# Fitting a minibinder to ferredoxin-thioredoxin reductase

How do you cover a greasy patch of protein without stranding the charges beside it? This site on the catalytic chain of ferredoxin-thioredoxin reductase mixes aromatic and aliphatic side chains with lysines, arginines and a glutamate, all of which shed water when a partner arrives.

The target: MSEVPDQASTSSPNSLEVIRKFAETYAQRTNTYFCSDLGVTSVVLEGLARHKDELGGPLCPCRHYEDKQAEVAQAFWNCPCVPMRERKECHCMLFLTEDNPFRGERQTITMGEIADHSTQ

The starting minibinder, 66 residues long: LTAKEFLEISRRMLERYSPDKMYLVWYFEAYLDDREEGMSDEALIAMMIRYAGLEFAKMLDDYLNQ

Computed backbone of the complex, before any changes:
Amino acid sequence: MSEVPDQASTSSPNSLEVIRKFAETYAQRTNTYFCSDLGVTSVVLEGLARHKDELGGPLCPCRHYEDKQAEVAQAFWNCPCVPMRERKECHCMLFLTEDNPFRGERQTITMGEIADHSTQ
Amino acid sequence: LTAKEFLEISRRMLERYSPDKMYLVWYFEAYLDDREEGMSDEALIAMMIRYAGLEFAKMLDDYLNQ
Repeated sequence: MSEVPDQASTSSPNSLEVIRKFAETYAQRTNTYFCSDLGVTSVVLEGLARHKDELGGPLCPCRHYEDKQAEVAQAFWNCPCVPMRERKECHCMLFLTEDNPFRGERQTITMGEIADHSTQ
Repeated sequence: LTAKEFLEISRRMLERYSPDKMYLVWYFEAYLDDREEGMSDEALIAMMIRYAGLEFAKMLDDYLNQ
């Protein structure tokens, strides 16, 4: 007797697109910018999408957690995390304030750009 | 309860009681726009609540019962 998890329901073909769209909206609404290195942006967006697929929520990919499921339920580190929402402190460098030395000029990123940084 | 009705209930609740959490509505909108074909409203709502976390879930339960 084998028990196979139902992975089909967690393999959303467009989780990255959902995360990408949200990140663009949030940056624009909060007057923050993506990193000057879009490779950083791409890695973080992919990490968020992976956590969304695996855990049911976009838990920050840049931290160590003892219990990721419990963290998703608490939502403190679900993007945008409490430090970001309250103090504009994004430890992943996804949403950077205008005066941050690492911020780029962009609040947009396409699926093609993410793919380009992931493969190369 | 449809996913669109859930979104509207959430919007009204957050506007009144926790407008600093309106980012949840922006996320719900994105997920509704890119809903997987065949996903039930119940499954989509469950995923949205999972994202929003326990504090939101309790707030919603209180809102719907009063």

All structures and outcomes here come from computation, not experiment. Each variant edits the best binder so far, called the reference, and is compared with it.

## Variant 1

Q: Does editing Trp26 to Asp improve or worsen binding?

A: It worsens predicted binding. In the reference, this helix 2 tryptophan lies against the target's Phe22, Thr25, Tyr26 and Arg29. With aspartate, the binder cannot be placed reliably, perhaps because the broad ring is missing.

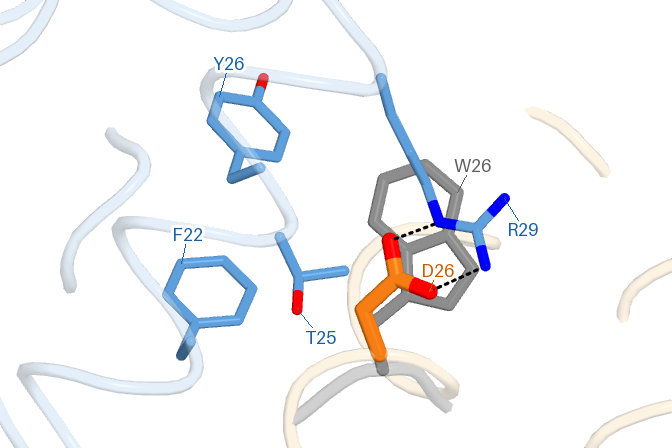
Trp26 to Asp, with the old side chain gray, the new one orange, and target Phe22, Thr25, Tyr26 and Arg29 blue. These views use one predicted model apiece and draw its polar contacts as dashes; the text counts only contacts that most of the models share.

## Variant 2

Q: Is Tyr51 to Val predicted to strengthen or weaken binding?

A: Neither; predicted binding stays about the same. On helix 3, valine still touches target Pro58 but loses tyrosine's contacts with Asn78 and Cys79. Binder Tyr27 takes over the hydrogen bond to the Cys79 backbone, which may compensate.

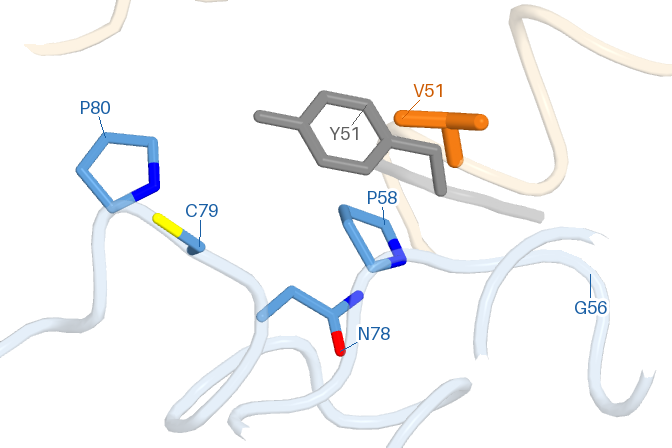
Tyr51 to Val beside target Pro58, Asn78 and Cys79.

## Variant 3

Q: Is the binder improved by Tyr23 to Phe, Ala52 to Gly and Leu54 to Val?

A: Apparently not; the prediction hardly changes. Phe23 still meets target Tyr26, Pro80 and Arg85, losing only the hydrogen bond to Arg85. Position 52 still grazes target Ala75, and Val54 keeps the contact and backbone hydrogen bond with target Ala73.

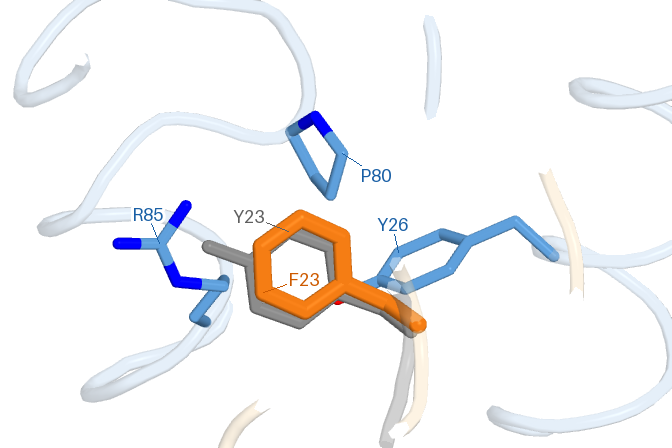
Tyr23 to Phe with target Tyr26, Pro80 and Arg85.

## Variant 4

Q: What happens when the binder carries Trp26 to Gln, Tyr27 to Leu and Arg50 to Val?

A: Predicted binding deteriorates sharply, and no dependable complex emerges. Besides Trp26, the edits remove Tyr27, which touches target Val18, Phe22 and Lys52, and Arg50, which hydrogen-bonds to target Gln69 and the Leu55 backbone. The blame cannot be divided among them.

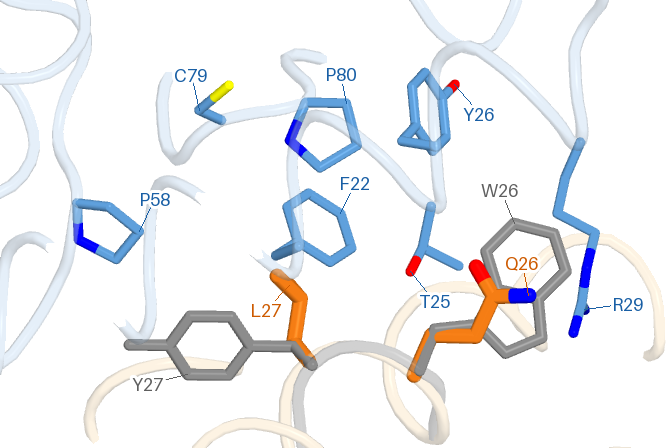
Trp26 to Gln and Tyr27 to Leu, overlaid on the reference pose near target Phe22, Tyr26 and Pro58.

## Variant 5

Q: Is Tyr23 to Gln worth pursuing?

A: No, it is expected to bind worse, and its placement is uncertain. Glutamine can hydrogen-bond but has no ring to lay against target Tyr26, Pro80 and Arg85. Since phenylalanine is tolerated, the ring seems to matter more than the hydroxyl.

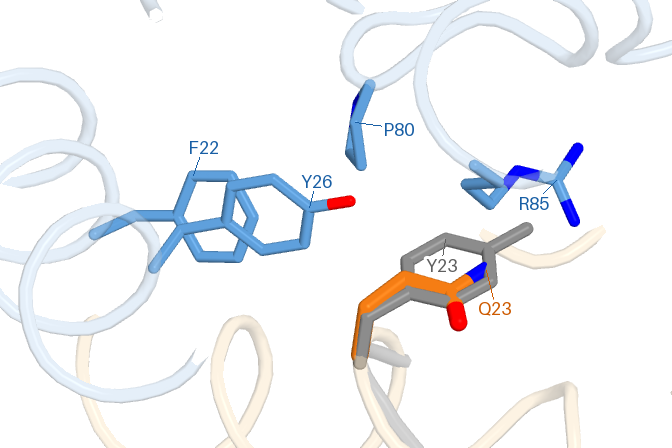
Tyr23 to Gln among target Phe22, Tyr26, Pro80 and Arg85.

## Variant 6

Q: What's the call on Trp26 to Leu: keep, cut or indifferent?

A: Cut; modelled binding worsens. The binder shifts, and leucine meets target Arg85 instead of tryptophan's partners. Binder Tyr23 loses target Tyr26, and the hydrogen bond to target Cys79 passes from binder Tyr51 to Tyr27. Being hydrophobic is apparently not enough here.

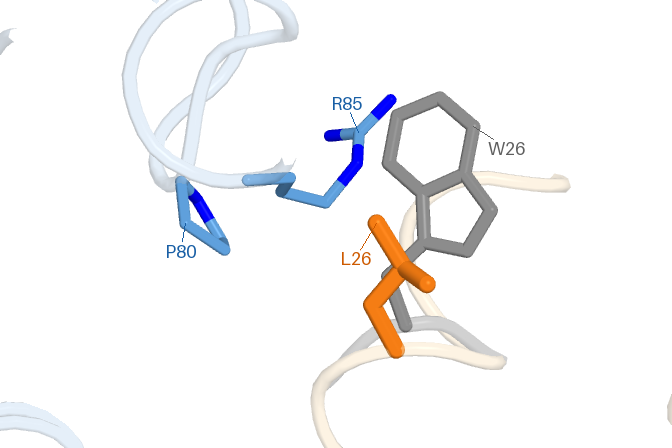
Trp26 to Leu near target Pro80 and Arg85, with the earlier binder overlaid on the variant's pose.

## Variant 7

Q: Does Tyr27 to Trp improve or worsen binding?

A: Neither; it is predicted to be neutral, so tyrosine stays. The larger ring keeps target Val18 and Phe22, leaves Lys52, and reaches Ile19, Pro58 and Cys79, hydrogen-bonding to that cysteine's backbone. The contacts do not explain why this brings no gain.

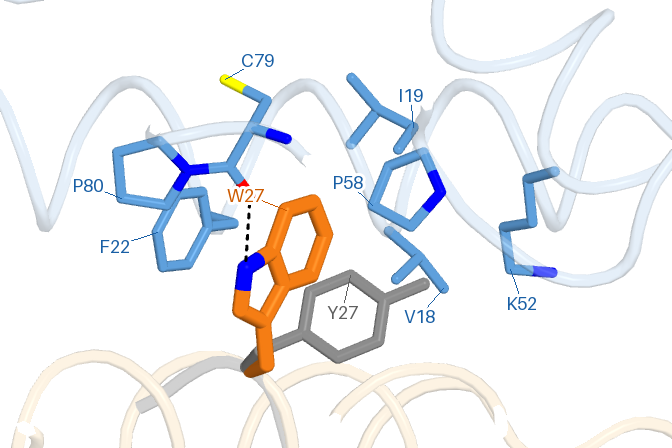
Tyr27 to Trp with target Val18, Ile19, Phe22, Lys52, Pro58 and Cys79.

## Variant 8

Q: Should Trp26 to Lys, Asp34 to Thr and Ala52 to Asp strengthen or weaken binding?

A: They are predicted to weaken it greatly, leaving no trustworthy fit. Lysine brings positive charge to a position facing target Arg29, threonine cannot keep Asp34's salt bridge to target Lys21, and position 52 gains a charge near target Ala75. Any of these could contribute.

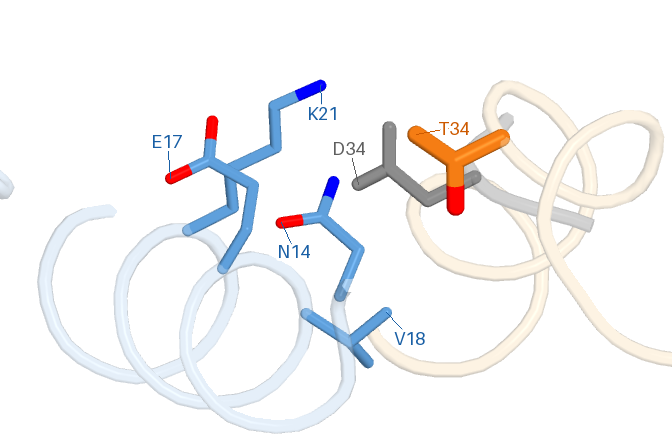
Asp34 to Thr, overlaid on the reference pose near target Asn14, Glu17, Val18 and Lys21.

## Variant 9

Q: Is the binder improved by Tyr23 to Asp?

A: It appears not; predicted binding is far worse. Aspartate might in principle pair with target Arg85, but the binder finds no convincing position. A short acid probably cannot replace a ring against target Tyr26 and Pro80.

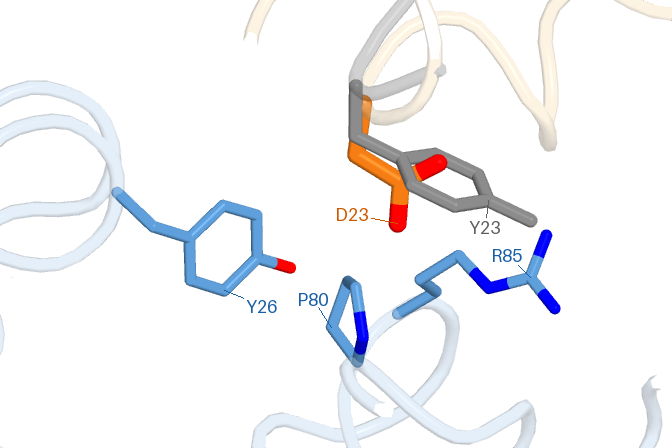
Tyr23 to Asp beside target Tyr26, Pro80 and Arg85.

## Variant 10

Q: What happens with Trp26 to Arg, Arg50 to Gln and Gly53 to Arg?

A: Computed binding falls steeply, and the arrangement is uncertain. Losing Trp26 is a plausible cause. However, the edits also shorten position 50 and add bulk to a loop skimming target Val72, Ala73 and Ala75.

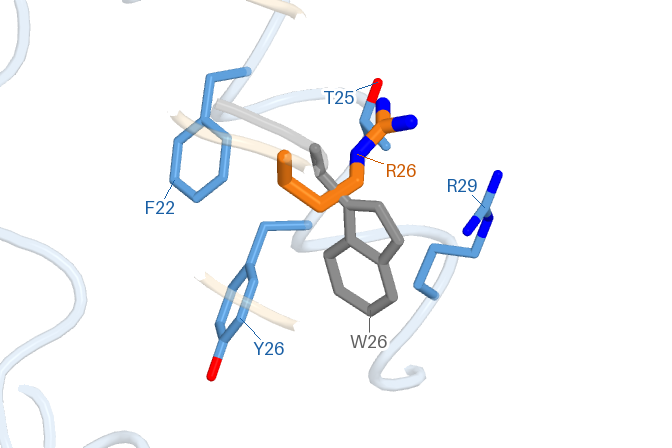
Trp26 to Arg, overlaid on the reference pose near target Phe22, Thr25, Tyr26 and Arg29.

## Variant 11

Q: Is the combination of Glu36 to Arg, Arg50 to Glu and Ala52 to Leu worth pursuing?

A: No, it is predicted to bind far worse, with no reliable placement. In the reference, Glu36 only brushes target Ser9, Ser11 and Ser12, and Ala52 is similarly peripheral. That casts suspicion on the charge reversal at the hydrogen-bonded Arg50, though no edit is isolated.

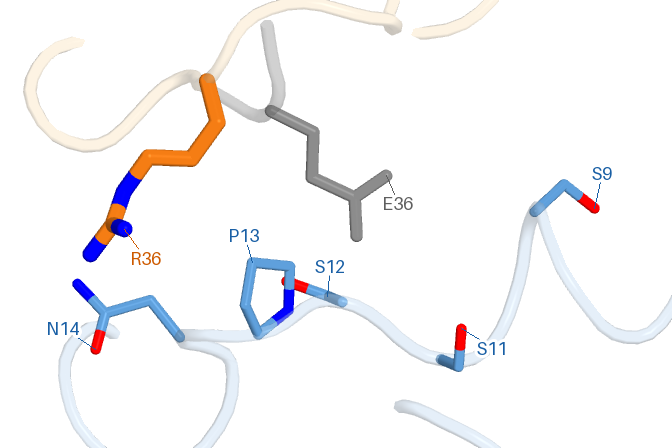
Glu36 to Arg, overlaid on the reference pose near target Ser9, Ser11 and Ser12.

## Variant 12

Q: Keep, cut or indifferent on Tyr51 to Glu?

A: Keep; predicted binding improves, making this the reference. Glutamate trades contacts with target Pro58, Asn78 and Cys79 for a salt bridge to target Lys52. The binder shifts, its Tyr23 reaching target Phe22 and its Tyr27 hydrogen-bonding to the Cys79 backbone. Since valine here is neutral, the charge pair is a likely reason.

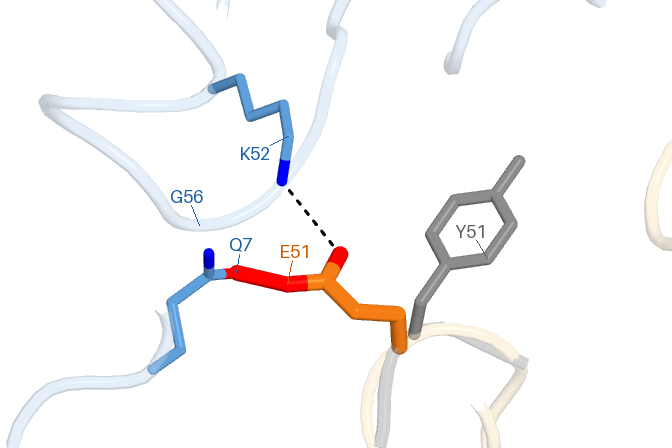
Tyr51 to Glu near target Gln7, Lys52 and Gly56, with the earlier binder overlaid on the variant's pose.

## Variant 13

Q: Do Tyr27 to Trp, Asp34 to Ile and Arg50 to Gln improve or worsen binding?

A: They improve predicted binding, and all three enter the reference. Trp27 loses the hydrogen bond to target Cys79 but spreads from Phe22 onto Val18, Ile19 and Pro58. Ile34 gives up the salt bridge to target Lys21, removes a negative charge beside Glu17 and touches Val18. Position 50 has no stable partner before or after.

Binder Ala30 also gains target Lys21 and Phe22, while binder Tyr23 loses Phe22. Better nonpolar coverage may explain the gain, but the credit belongs to the set.

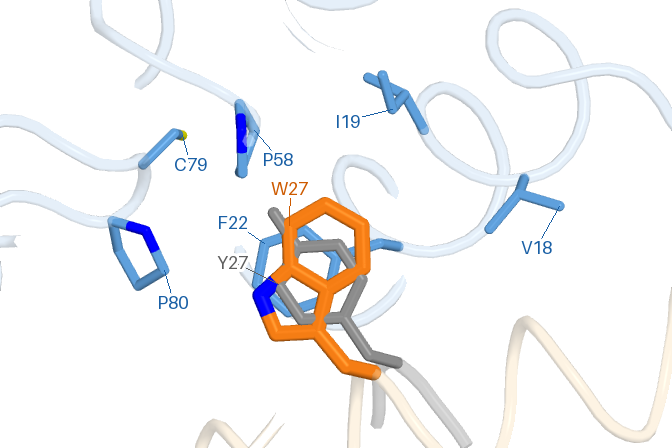
Tyr27 to Trp among target Val18, Ile19, Phe22 and Pro58.

## Variant 14

Q: Are Trp26 to Gln, Asp33 to His and Ile34 to Lys predicted to strengthen or weaken binding?

A: They are predicted to weaken it severely. The binder sits differently, with Gln26 against target Pro80 and Arg85, away from tryptophan's partners. Position 33 loses target Lys21, and position 34 leaves target Glu17 and Val18 to graze Thr25. Stripping nonpolar side chains from helix 2 probably unseats it.

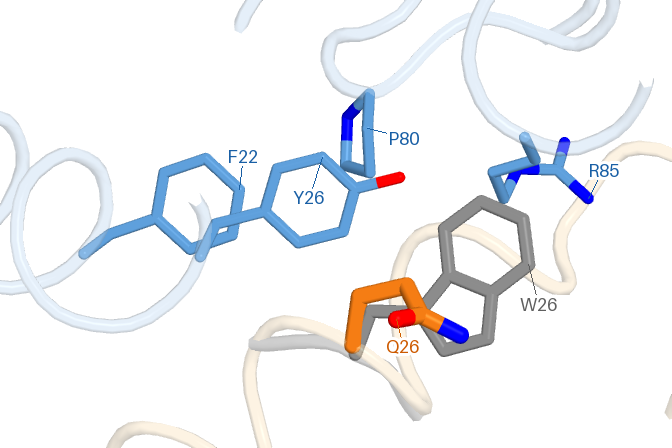
Trp26 to Gln near target Phe22, Tyr26, Pro80 and Arg85, with the earlier binder overlaid on the variant's pose.

## Variant 15

Q: Is the binder improved by Tyr31 to Asp?

A: The prediction says so, and this becomes the reference. Tyrosine touches target Val18 and hydrogen-bonds to Lys52, whereas aspartate forms a salt bridge with that lysine, which seems to favor acidic partners. Binder Tyr23 regains its hydrogen bond to target Arg85, Trp27 reaches target Cys79 and Ile34 reaches target Lys21. Binder Glu29 loses a salt bridge to target Arg29.

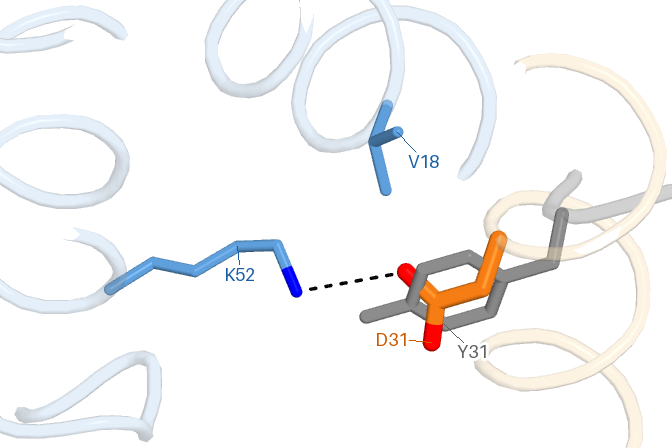
Tyr31 to Asp beside target Val18 and Lys52.

## Variant 16

Q: What happens when the binder carries Gln50 to Ser?

A: Predicted binding stays level, so glutamine remains. Glutamine rests against target Gly56, while serine hydrogen-bonds to its backbone, apparently an even trade.

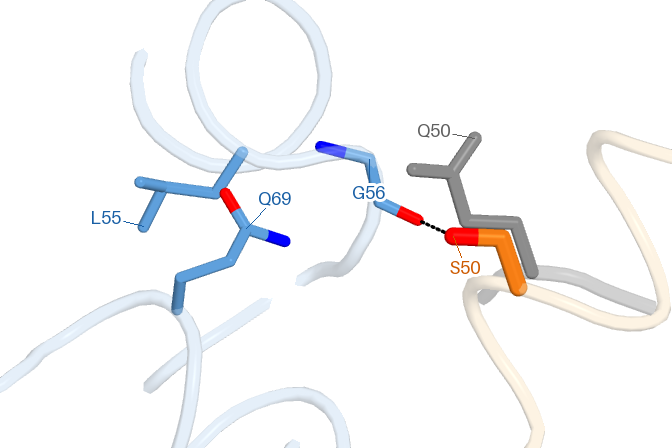
Gln50 to Ser with target Leu55, Gly56 and Gln69.

## What this target wants

The best design is variant 15, predicted to bind far better than the start, with a confidently modelled interface. It carries Tyr27 to Trp, Tyr31 to Asp, Asp34 to Ile, Arg50 to Gln and Tyr51 to Glu.

Its sequence: LTAKEFLEISRRMLERYSPDKMYLVWWFEADLDIREEGMSDEALIAMMIQEAGLEFAKMLDDYLNQ

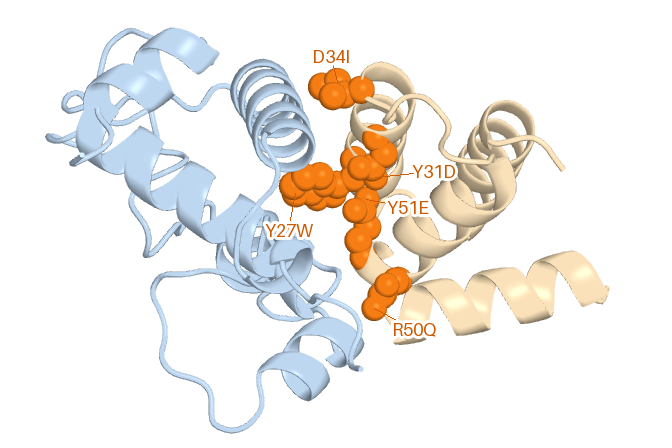
The final complex, with the target pale blue, the binder pale orange and side chains that differ from the start as orange spheres.

The predictions favor an aromatic face on binder helix 2: a ring at position 23 against target Tyr26, Pro80 and Arg85, and tryptophan at 26 across target Phe22, Thr25, Tyr26 and Arg29. Binder Trp27 and Ile34 extend that face around target Val18, though their benefit appears only together with Gln50, in a binder already carrying Glu51. Acids at binder positions 31 and 51 each help, and both pair with target Lys52. In that setting, position 50 accepts glutamine or serine.

The predictions disfavor replacing Trp26, even with leucine, or trading the ring at 23 for a smaller polar side chain. Negative charge seems to pay beside target Lys52, but not where it displaces either of those two rings.